An antibody Fv against an iron-sulfur cluster assembly accessory protein

A histidine on one of the target's β-strands lay where the antibody's heavy and light chains met, with aromatic side chains from both chains against it. The target was an iron-sulfur cluster assembly accessory protein from a Nitrospirota bacterium, or possibly one domain of it. All structures and binding effects here are model predictions and should not be taken as experimental findings.

Target sequence: MLKISEVAAEKAKEILKAEGKEGWGLRIFIHGSGCCGPSYGMDIDEKAAEGDQTVETNGLKVFCDSEAFASLTDKEMDFIKTEQGEGFVINNVGGTAPSCGSGCSGCED

Starting Fv: VH: QVQLVQSGAEVKKPGASVKVSCKASGYSIRIRPMNWVRQAPGQGLEWIGWIDPLSLEIKYNEKFKGRVTMTRDTSISTAYMELSRLRSDDTAVYYCATVSHPGRKERHYWGQGTLVTVSS VL: DIQMTQSPSSLSASVGDRVTITCKASQNIRSWLAWFQQKPGKAPKALIYSASNLESGVPSRFSGSGSGTDFTLTISSLQPEDFATYYCQQSYSTTYTFGQGTKLEIK

Predicted starting complex, target first:
């Protein structure tokens, strides 16, 4: 199942509270697929949809459909700060970027 | 109730830039994703790109890469799409729209559209 | 990019007719397909999400079906307000694409 860092869980709860959505959760969905694997989008949601899997840790609920949930099994959600802003990232457990291999036309072309 | 209200029509010369605004109510652009789409006269719909604030994802249709920038001003709940180095074939109606994804039961909303005319 | 091909490009029909519009994807997009209705001078209006789920406020005469590469929009009994152009859109790939549209005209 998806691992969620303590920092990510706390930051997500802060965001939900600031939006007046305390008690809501995050929704993680697949928003495209390529040779490097899925891309993930994120949104907020009040409750699980029918057929969803729910990950709950550190008081944060995360909703995914079964396909997204399966794809997240070896992943970790973390919170980062960049020059572009603050946001959530999903990495392989252990911090190693997914290996797509060089020359994958759908990934980097 | 979600409402997306776009800026008014613009007339531009080739080589100029245009910045279309999309003011959202009932939809938090600070944390929720947004699409941009255009439609040339008499033509079909063409996806421009998407921005997802929570994941820091910004994706552009390769056709527009290098000419399009999507930004936000969260203090006034307004998203922007800027297209540079305009050509006559950039004449189109430009729309902002909410993002549809699996598991979401929320309605999919579009702005009213902004006509951008590029002529010499 | 995933190409989306709609059939027919246009059709004429009468009020009360059953209308079927198809959309074919160039590769498997699972069920990640939406249908939109657009009237002249108006923004598109969402009808169907995830291939078969009716958007809120859309009349029940509209329905969607299919998965994989072949998708269908059906209007069970055509009404005067249904004459419009219809688009499918895939959201499976990182670049979204629309079908070329199907213009539904009054006979």
């Amino acid at each position: 199942m998806l691992k969620i860092s303590e920092v990510a869980a706390e930051k997500a709860k802060e965001i939900l509270k600031a939006e007046g959505k305390e008690g809501w959760g995050l929704r993680i969905f697949i928003h495209g697929s390529g040779c490097c694997g899925p891309s993930y989008g994120m949104d907020i949601d009040e409750k699980a949809a029918e057929g969803d899997q729910t990950v709950e840790t550190n008081g944060l609920k995360v909703f995914c459909d079964s396909e997204a949930f399966a794809s997240l099994t070896d992943k970790e959600m973390d919170f980062i700060k960049t020059e572009q802003g603050e946001g959530f990232v999903i990495n392989n457990v252990g911090g190693t970027a997914p290996s797509c291999g060089s020359g994958c036309s759908g990934c980097e072309d | 109730q979600v409402q997306l209200v776009q800026s008014g029509a613009e007339v531009k010369k080739p080589g100029a830039s245009v910045k279309v605004s999309c003011k959202a109510s009932g939809y938090s652009i600070r944390i929720r994703p947004m699409n941009w789409v255009r439609q040339a006269p008499g033509q079909g719909l063409e996806w421009i790109g998407w921005i997802d604030p929570l994941s820091l994802e910004i994706k552009y249709n390769e056709k527009f890469k290098g000419r399009v920038t999507m930004t936000r001003d969260t203090s006034i709940s307004t998203a922007y799409m800027e297209l540079s180095r305009l050509r006559s074939d950039d004449t189109a109606v430009y729309y902002c729209a909410t993002v549809s994804h699996p598991g979401r039961k929320e309605r999919h909303y579009w702005g009213q559209g902004t006509l951008v005319t590029v002529s010499s | 990019d995933i190409q989306m091909t709609q059939s027919p490009s246009s059709l004429s029909a009468s009020v009360g007719d059953r209308v079927t519009i198809t959309c074919k994807a160039s590769q498997n997009i699972r069920s990640w397909l939406a249908w939109f209705q657009q009237k002249p001078g108006k923004a598109p209006k969402a009808l169907i999400y995830s291939a078969s789920n009716l958007e809120s406020g859309v009349p029940s005469r509209f329905s969607g079906s299919g998965s994989g590469t072949d998708f269908t929009l059906t209007i069970s009994s055509l009404q005067p307000e249904d004459f419009a152009t219809y688009y499918c859109q895939q959201s499976y790939s990182t670049t979204y694409t629309f079908g070329q549209g199907t213009k539904l005209e009054i006979k």

Binder residues carry H: for the heavy chain or L: for the light chain, and unprefixed residues belong to the target. Numbering runs sequentially along each chain.

That histidine, His31, was flanked by H:Trp50, L:Trp32 and L:Tyr96. CDR-H2 lay over Met42 and Phe88, while H:Arg32 and H:Arg104 formed salt bridges with Asp43. Each design was made from the best design so far and compared with it, beginning with this Fv.

Owing to H:Trp50→Met, the complex was predicted to weaken. The tryptophan in CDR-H2 had packed on Phe29, His31 and Gly41, whereas methionine found no steady contact. Nearby, H:Asp52 and H:Ser55 lost their hold on Met42. A flexible chain probably could not cover this stretch of sheet as a broad ring did, and the tryptophan stayed.

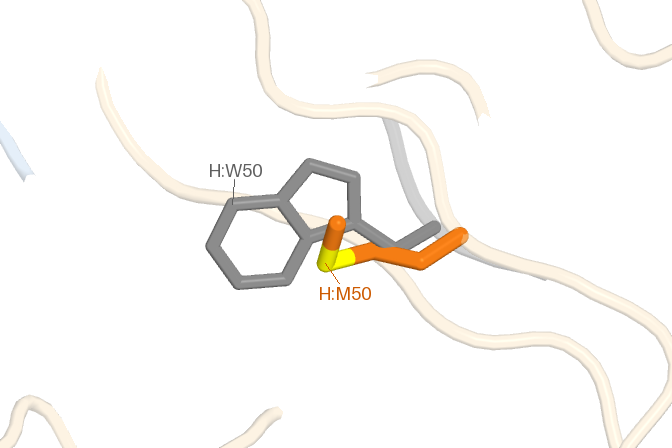
H:Trp50→Met, with the old binder laid onto the new pose, in the close-up colours of gray for the old side chain, orange for the new and blue for target residues, though none is near enough to draw here. The close-ups each come from a single predicted structure, whose polar contacts are dashed; only those that persist from model to model count as bonds in the text.

L:Ser93→Asn was flagged as probably making no difference to predicted affinity. Both residues only grazed His31 and Gly32 from CDR-L3. Next door, L:Tyr92 lost its backbone hydrogen bond with Ser33 and gained a hydrogen bond to Glu67, while H:Glu57 picked one up with His31. These exchanges may have cancelled out, and the starting Fv remained the best design so far.

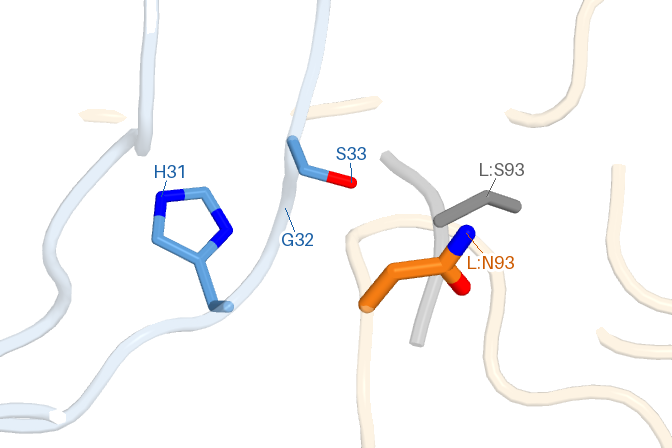
L:Ser93→Asn beside His31, Gly32 and Ser33.

When H:Asp52→Trp + H:Ser55→Asp were introduced, the model showed tighter binding. In CDR-H2, H:Asp52 had hydrogen-bonded to the backbone of Met42, and H:Ser55 had rested on that residue. The new tryptophan packed on Phe29, His31 and Gly41 and hydrogen-bonded to His31. The new aspartate paired backbone to backbone with Phe88 and also bonded to the backbone of Ile90.

The pose shifted, so that H:Trp50 left Phe29, H:Arg30 gave up its salt bridge with Glu19 and settled on Ile15, and H:Ile31 moved onto Met42 and Asp43. Covering the sheet with an indole while satisfying backbone groups along a strand plausibly helped, but neither substitution was tested alone. Both were carried forward.

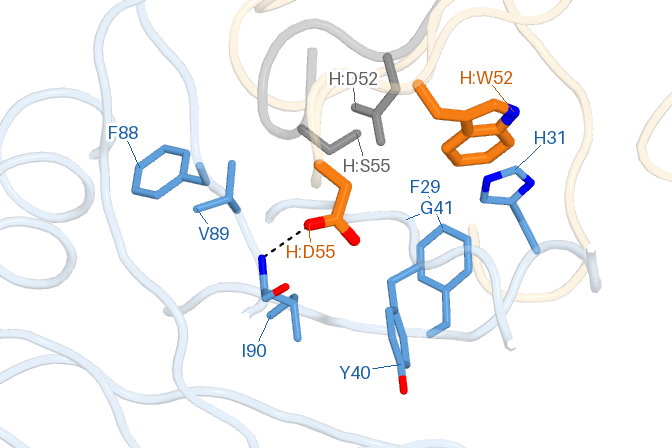
H:Asp52→Trp + H:Ser55→Asp with Phe29, His31, Gly41, Phe88 and Ile90.

Applied to this new binder, H:Leu54→Ser was predicted to be strongly detrimental to binding. The leucine, in CDR-H2, had nestled among Tyr40, Gly41, Met42, Phe88, Val89 and Ile90. Serine kept only the packing on Met42 and added a hydrogen bond to the backbone of Tyr40. That bond was apparently poor compensation for emptying a largely hydrophobic pocket, and the leucine was retained.

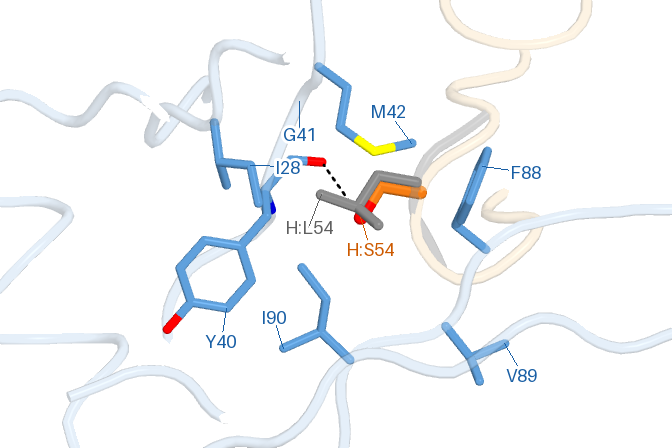
H:Leu54→Ser among Tyr40, Gly41, Met42, Phe88, Val89 and Ile90.

The H:Glu57→Pro mutant was classed as sharply reducing predicted affinity. The glutamate had hydrogen-bonded to His31 and Ser39, and proline made no lasting contact. The pose also shifted, and H:Leu54 came away from Val89. Proline lacks an amide hydrogen and restricts the backbone, so distortion of CDR-H2 may have mattered more than the missing side-chain bonds. The substitution was dropped.

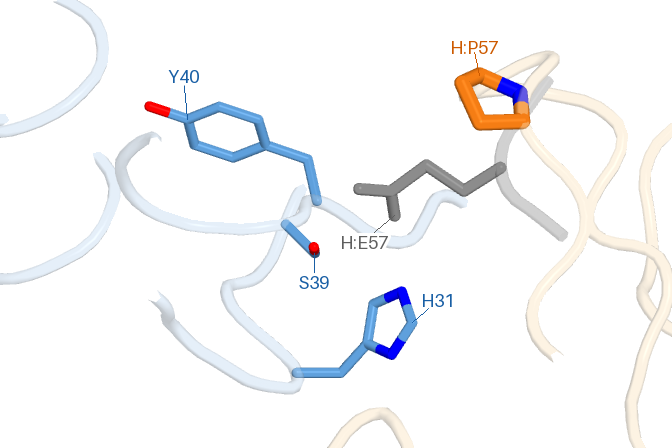
H:Glu57→Pro near His31, Ser39 and Tyr40.

Given L:Tyr96→Glu, the model expected essentially unaltered binding. This CDR-L3 tyrosine had bonded to His31 in the starting Fv, but in the current pose it only brushed it. Glutamate had no steady contact with the target. There was presumably little left to lose here, and the best design so far stood.

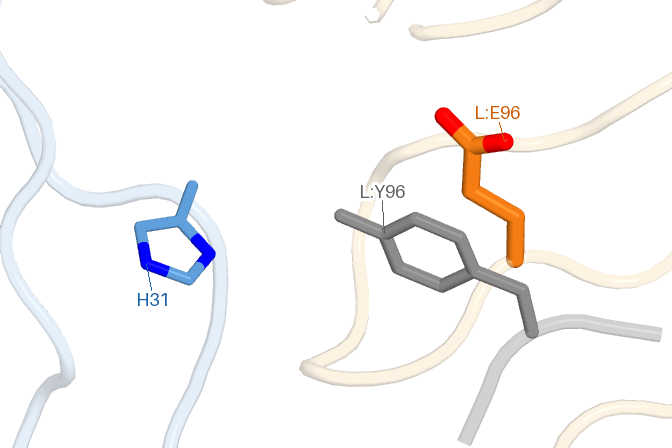
L:Tyr96→Glu near His31.

With H:Pro102→Val, the predicted complex strengthened. The proline in CDR-H3 had made no steady contact, and valine itself only skimmed Asp43, Ile44 and Asp45. Its neighbours did more: H:His101 gained a backbone hydrogen bond to Asp43, and H:Gly103 gained one to Asp45. Removing the proline ring probably freed the loop to lie along this strand, even though H:Arg104 came close to the like charge of Arg27. The valine was carried forward.

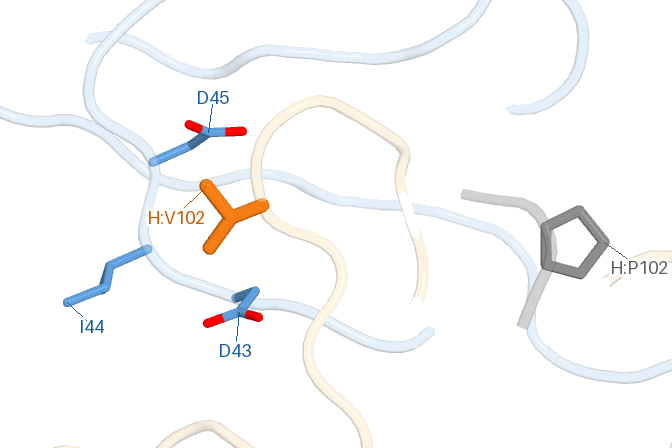
H:Pro102→Val beside Asp43, Ile44 and Asp45, with the old binder laid onto the new pose.

The prediction flagged H:His101→Tyr as likely to leave affinity where it was. Tyrosine preserved the histidine's packing on Phe29 and its backbone hydrogen bond to Asp43, though not the one to Arg27. Either ring seemed able to do the job, and the histidine stayed.

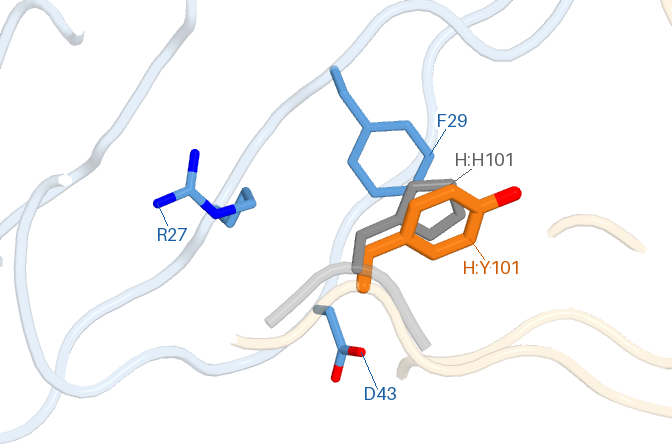
H:His101→Tyr with Arg27, Phe29 and Asp43.

Introducing H:Glu57→Asp + H:Ser100→Asp left predicted binding steady. The shorter acid at H:57 barely reached His31 and Ser39 and lost the hydrogen bonds to them. In CDR-H3, H:Asp100 put a negative charge near Asp43, which serine had only grazed. Unless the two changes offset each other, neither cost much, which suggests that the earlier proline did its damage through the backbone. The pair was not kept.

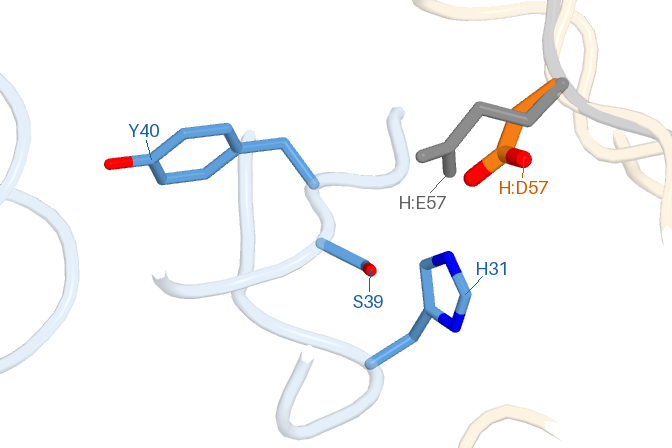
H:Glu57→Asp near His31, Ser39 and Tyr40.

In this binder, H:Val102→Ile was predicted to be neutral for binding. The larger side chain packed on Trp24 and Ile44, where valine had made only glancing contacts along the strand, and H:Ser100 gained a hydrogen bond to Asp43. Meanwhile H:Ser28 left Glu19. Extra packing here brought no evident return, so valine remained.

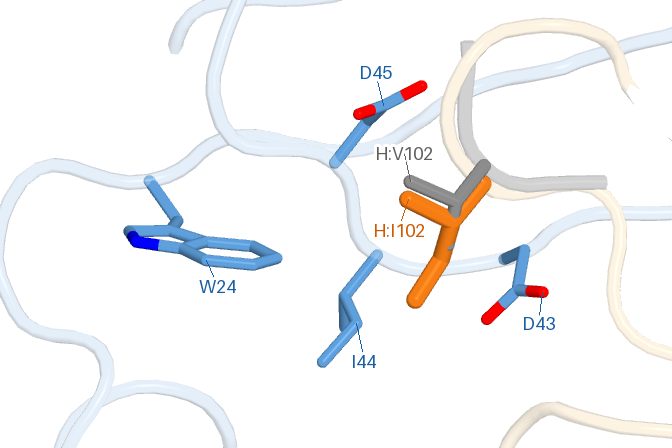
H:Val102→Ile with Trp24, Asp43, Ile44 and Asp45.

The H:Arg104→Gly mutant was classified by the model as affinity-neutral. This CDR-H3 arginine had packed on Arg27, Ala49 and Asp65, bonded to the backbone of Glu50 and formed a salt bridge with the target's Asp52. Glycine merely brushed Arg27 and Asp45. Those attractions may have been offset by repulsion from Arg27 and the cost of ordering a long side chain. With nothing gained, the arginine stayed.

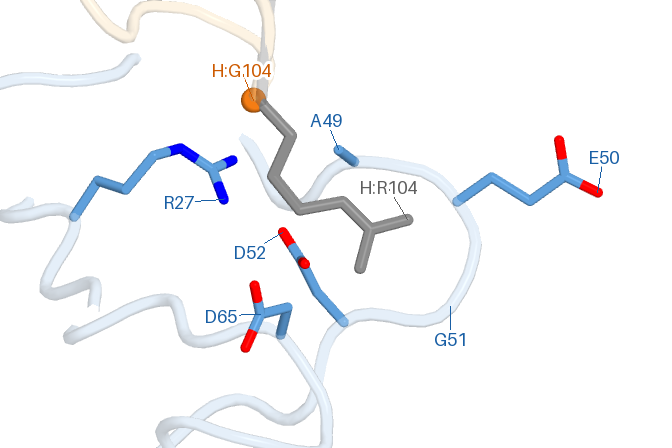
H:Arg104→Gly with Arg27, Ala49, Glu50, Asp52 and Asp65 of the target.

Given H:Arg32→Val, the expected binding was again little changed. Valine in CDR-H1 still packed on Asp43 but could not form the arginine's salt bridge, and L:Trp32 gained contact with Ser33. The ion pair seemed dispensable, perhaps because pairing charges barely repays the cost of stripping away their water. The valine was not adopted.

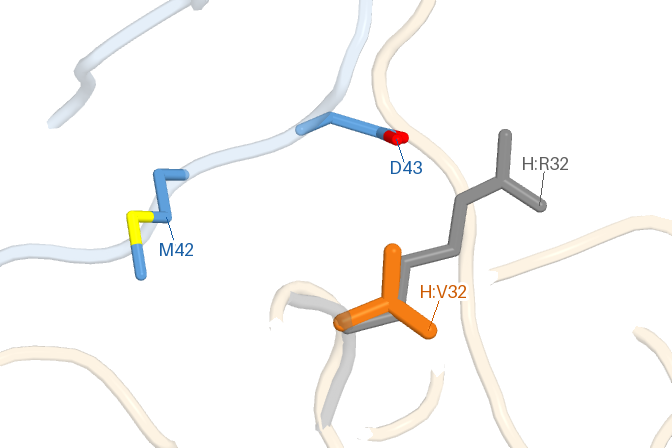
H:Arg32→Val beside Met42 and Asp43.

With H:Ile31→Phe, the modelled complex held about as well as before. The isoleucine in CDR-H1 had packed on Ile15, Met42 and Asp43. Phenylalanine kept Ile15 and Met42, left Asp43 and reached Leu26, Ile44 and Phe88. This hydrophobic patch appeared to accept the larger residue without rewarding it, and isoleucine was retained.

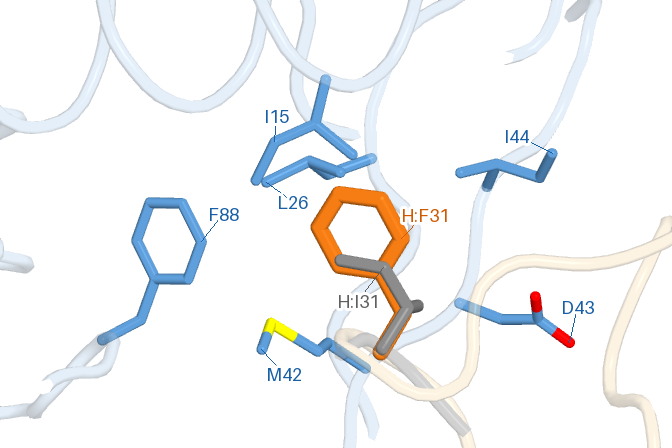
H:Ile31→Phe among Ile15, Leu26, Met42, Asp43, Ile44 and Phe88.

H:His101→Tyr + H:Val102→Lys was flagged as having no clear effect on predicted affinity. Tyrosine again kept Phe29 and the backbone bond to Asp43 while losing the bond to Arg27. Lysine went beyond valine's light touch, packing on Trp24 and Asp45 and making a backbone hydrogen bond to Asp43. That valine, isoleucine and lysine fared alike suggests the earlier gain came from losing proline. Neither substitution was kept.

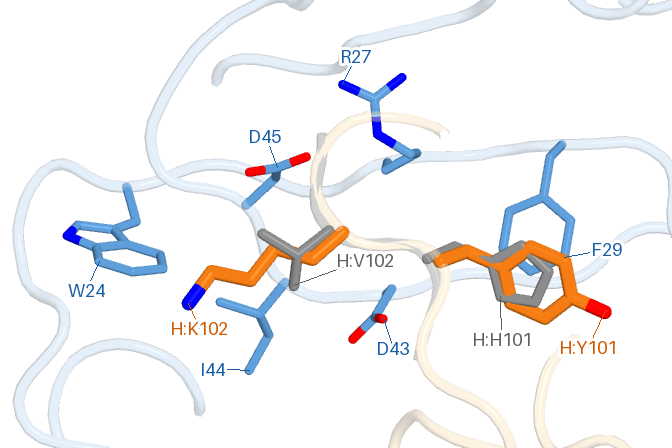
H:His101→Tyr + H:Val102→Lys with Trp24, Arg27, Phe29, Asp43 and Asp45.

When H:Met34→Thr was introduced, predicted binding tightened. Neither residue at this CDR-H1 position made steady contact with the target, and the only change elsewhere was that H:Arg104 left Ala49. The contacts did not explain the result. This position usually points into the antibody core, so an effect on how the loop sits is possible. The threonine was carried forward.

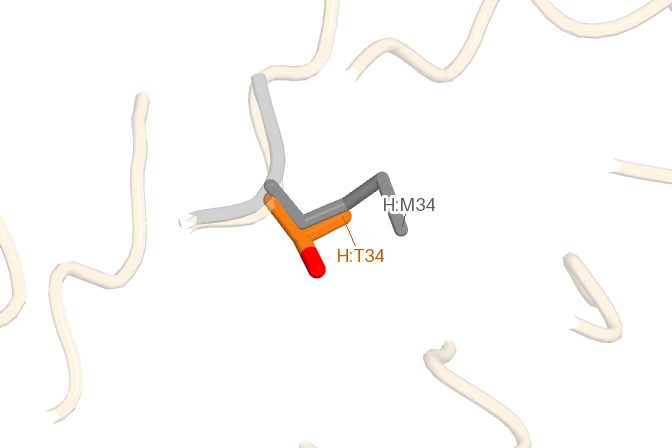
H:Met34→Thr, with no target residue close enough to be drawn.

Applied to that design, H:Val102→Ile + L:Tyr92→Arg was predicted to be neutral for binding. Isoleucine this time packed on Asp45, which valine had only skimmed. In CDR-L3, arginine kept the tyrosine's backbone hydrogen bond with Ser33 but lost its packing there, as might be expected of a main-chain bond that many side chains can support. Small contacts with Glu19, Ile44 and Ile80 also lapsed, and the pair was not kept.

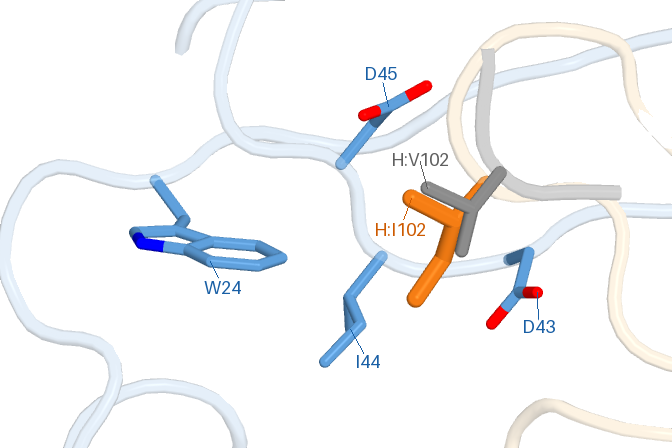
H:Val102→Ile with Trp24, Asp43, Ile44 and Asp45.

The best design overall therefore carried H:Met34→Thr + H:Asp52→Trp + H:Ser55→Asp + H:Pro102→Val. It was predicted to bind far better than the starting Fv, and its interface was modelled with confidence.

Final Fv: VH: QVQLVQSGAEVKKPGASVKVSCKASGYSIRIRPTNWVRQAPGQGLEWIGWIWPLDLEIKYNEKFKGRVTMTRDTSISTAYMELSRLRSDDTAVYYCATVSHVGRKERHYWGQGTLVTVSS VL: DIQMTQSPSSLSASVGDRVTITCKASQNIRSWLAWFQQKPGKAPKALIYSASNLESGVPSRFSGSGSGTDFTLTISSLQPEDFATYYCQQSYSTTYTFGQGTKLEIK

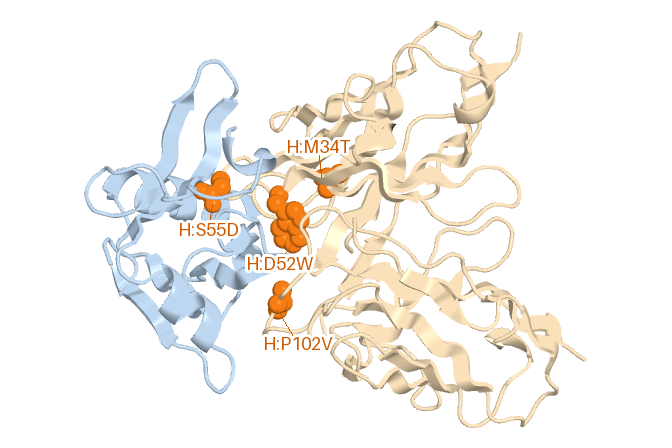
The whole final complex, with the target in pale blue, the binder in pale orange and the side chains that differ from the start as orange spheres.

For this target, the predictions favored an interface carried by CDR-H2. They favored broad aromatic rings over the Phe29, His31 and Gly41 surface, supplied by H:Trp50 and H:Trp52, and a hydrophobic side chain such as H:Leu54 in the pocket around Met42, Phe88 and Ile90. H:Asp55 bonded to the backbone beside that pocket, though its benefit was never separated from that of H:Trp52. In CDR-H3, they favored a backbone free to hydrogen-bond with Asp43 and Asp45, and a ring at H:101 against Phe29. Threonine was preferred to methionine at H:34, for reasons that remained unclear.

The predictions argued against proline at H:57 or H:102, a small polar residue at H:54 and, in the starting pose, methionine at H:50. They were largely indifferent to extra bulk at H:31 or H:102, to the salt bridges from H:32 and H:104, and to the CDR-L3 substitutions tried.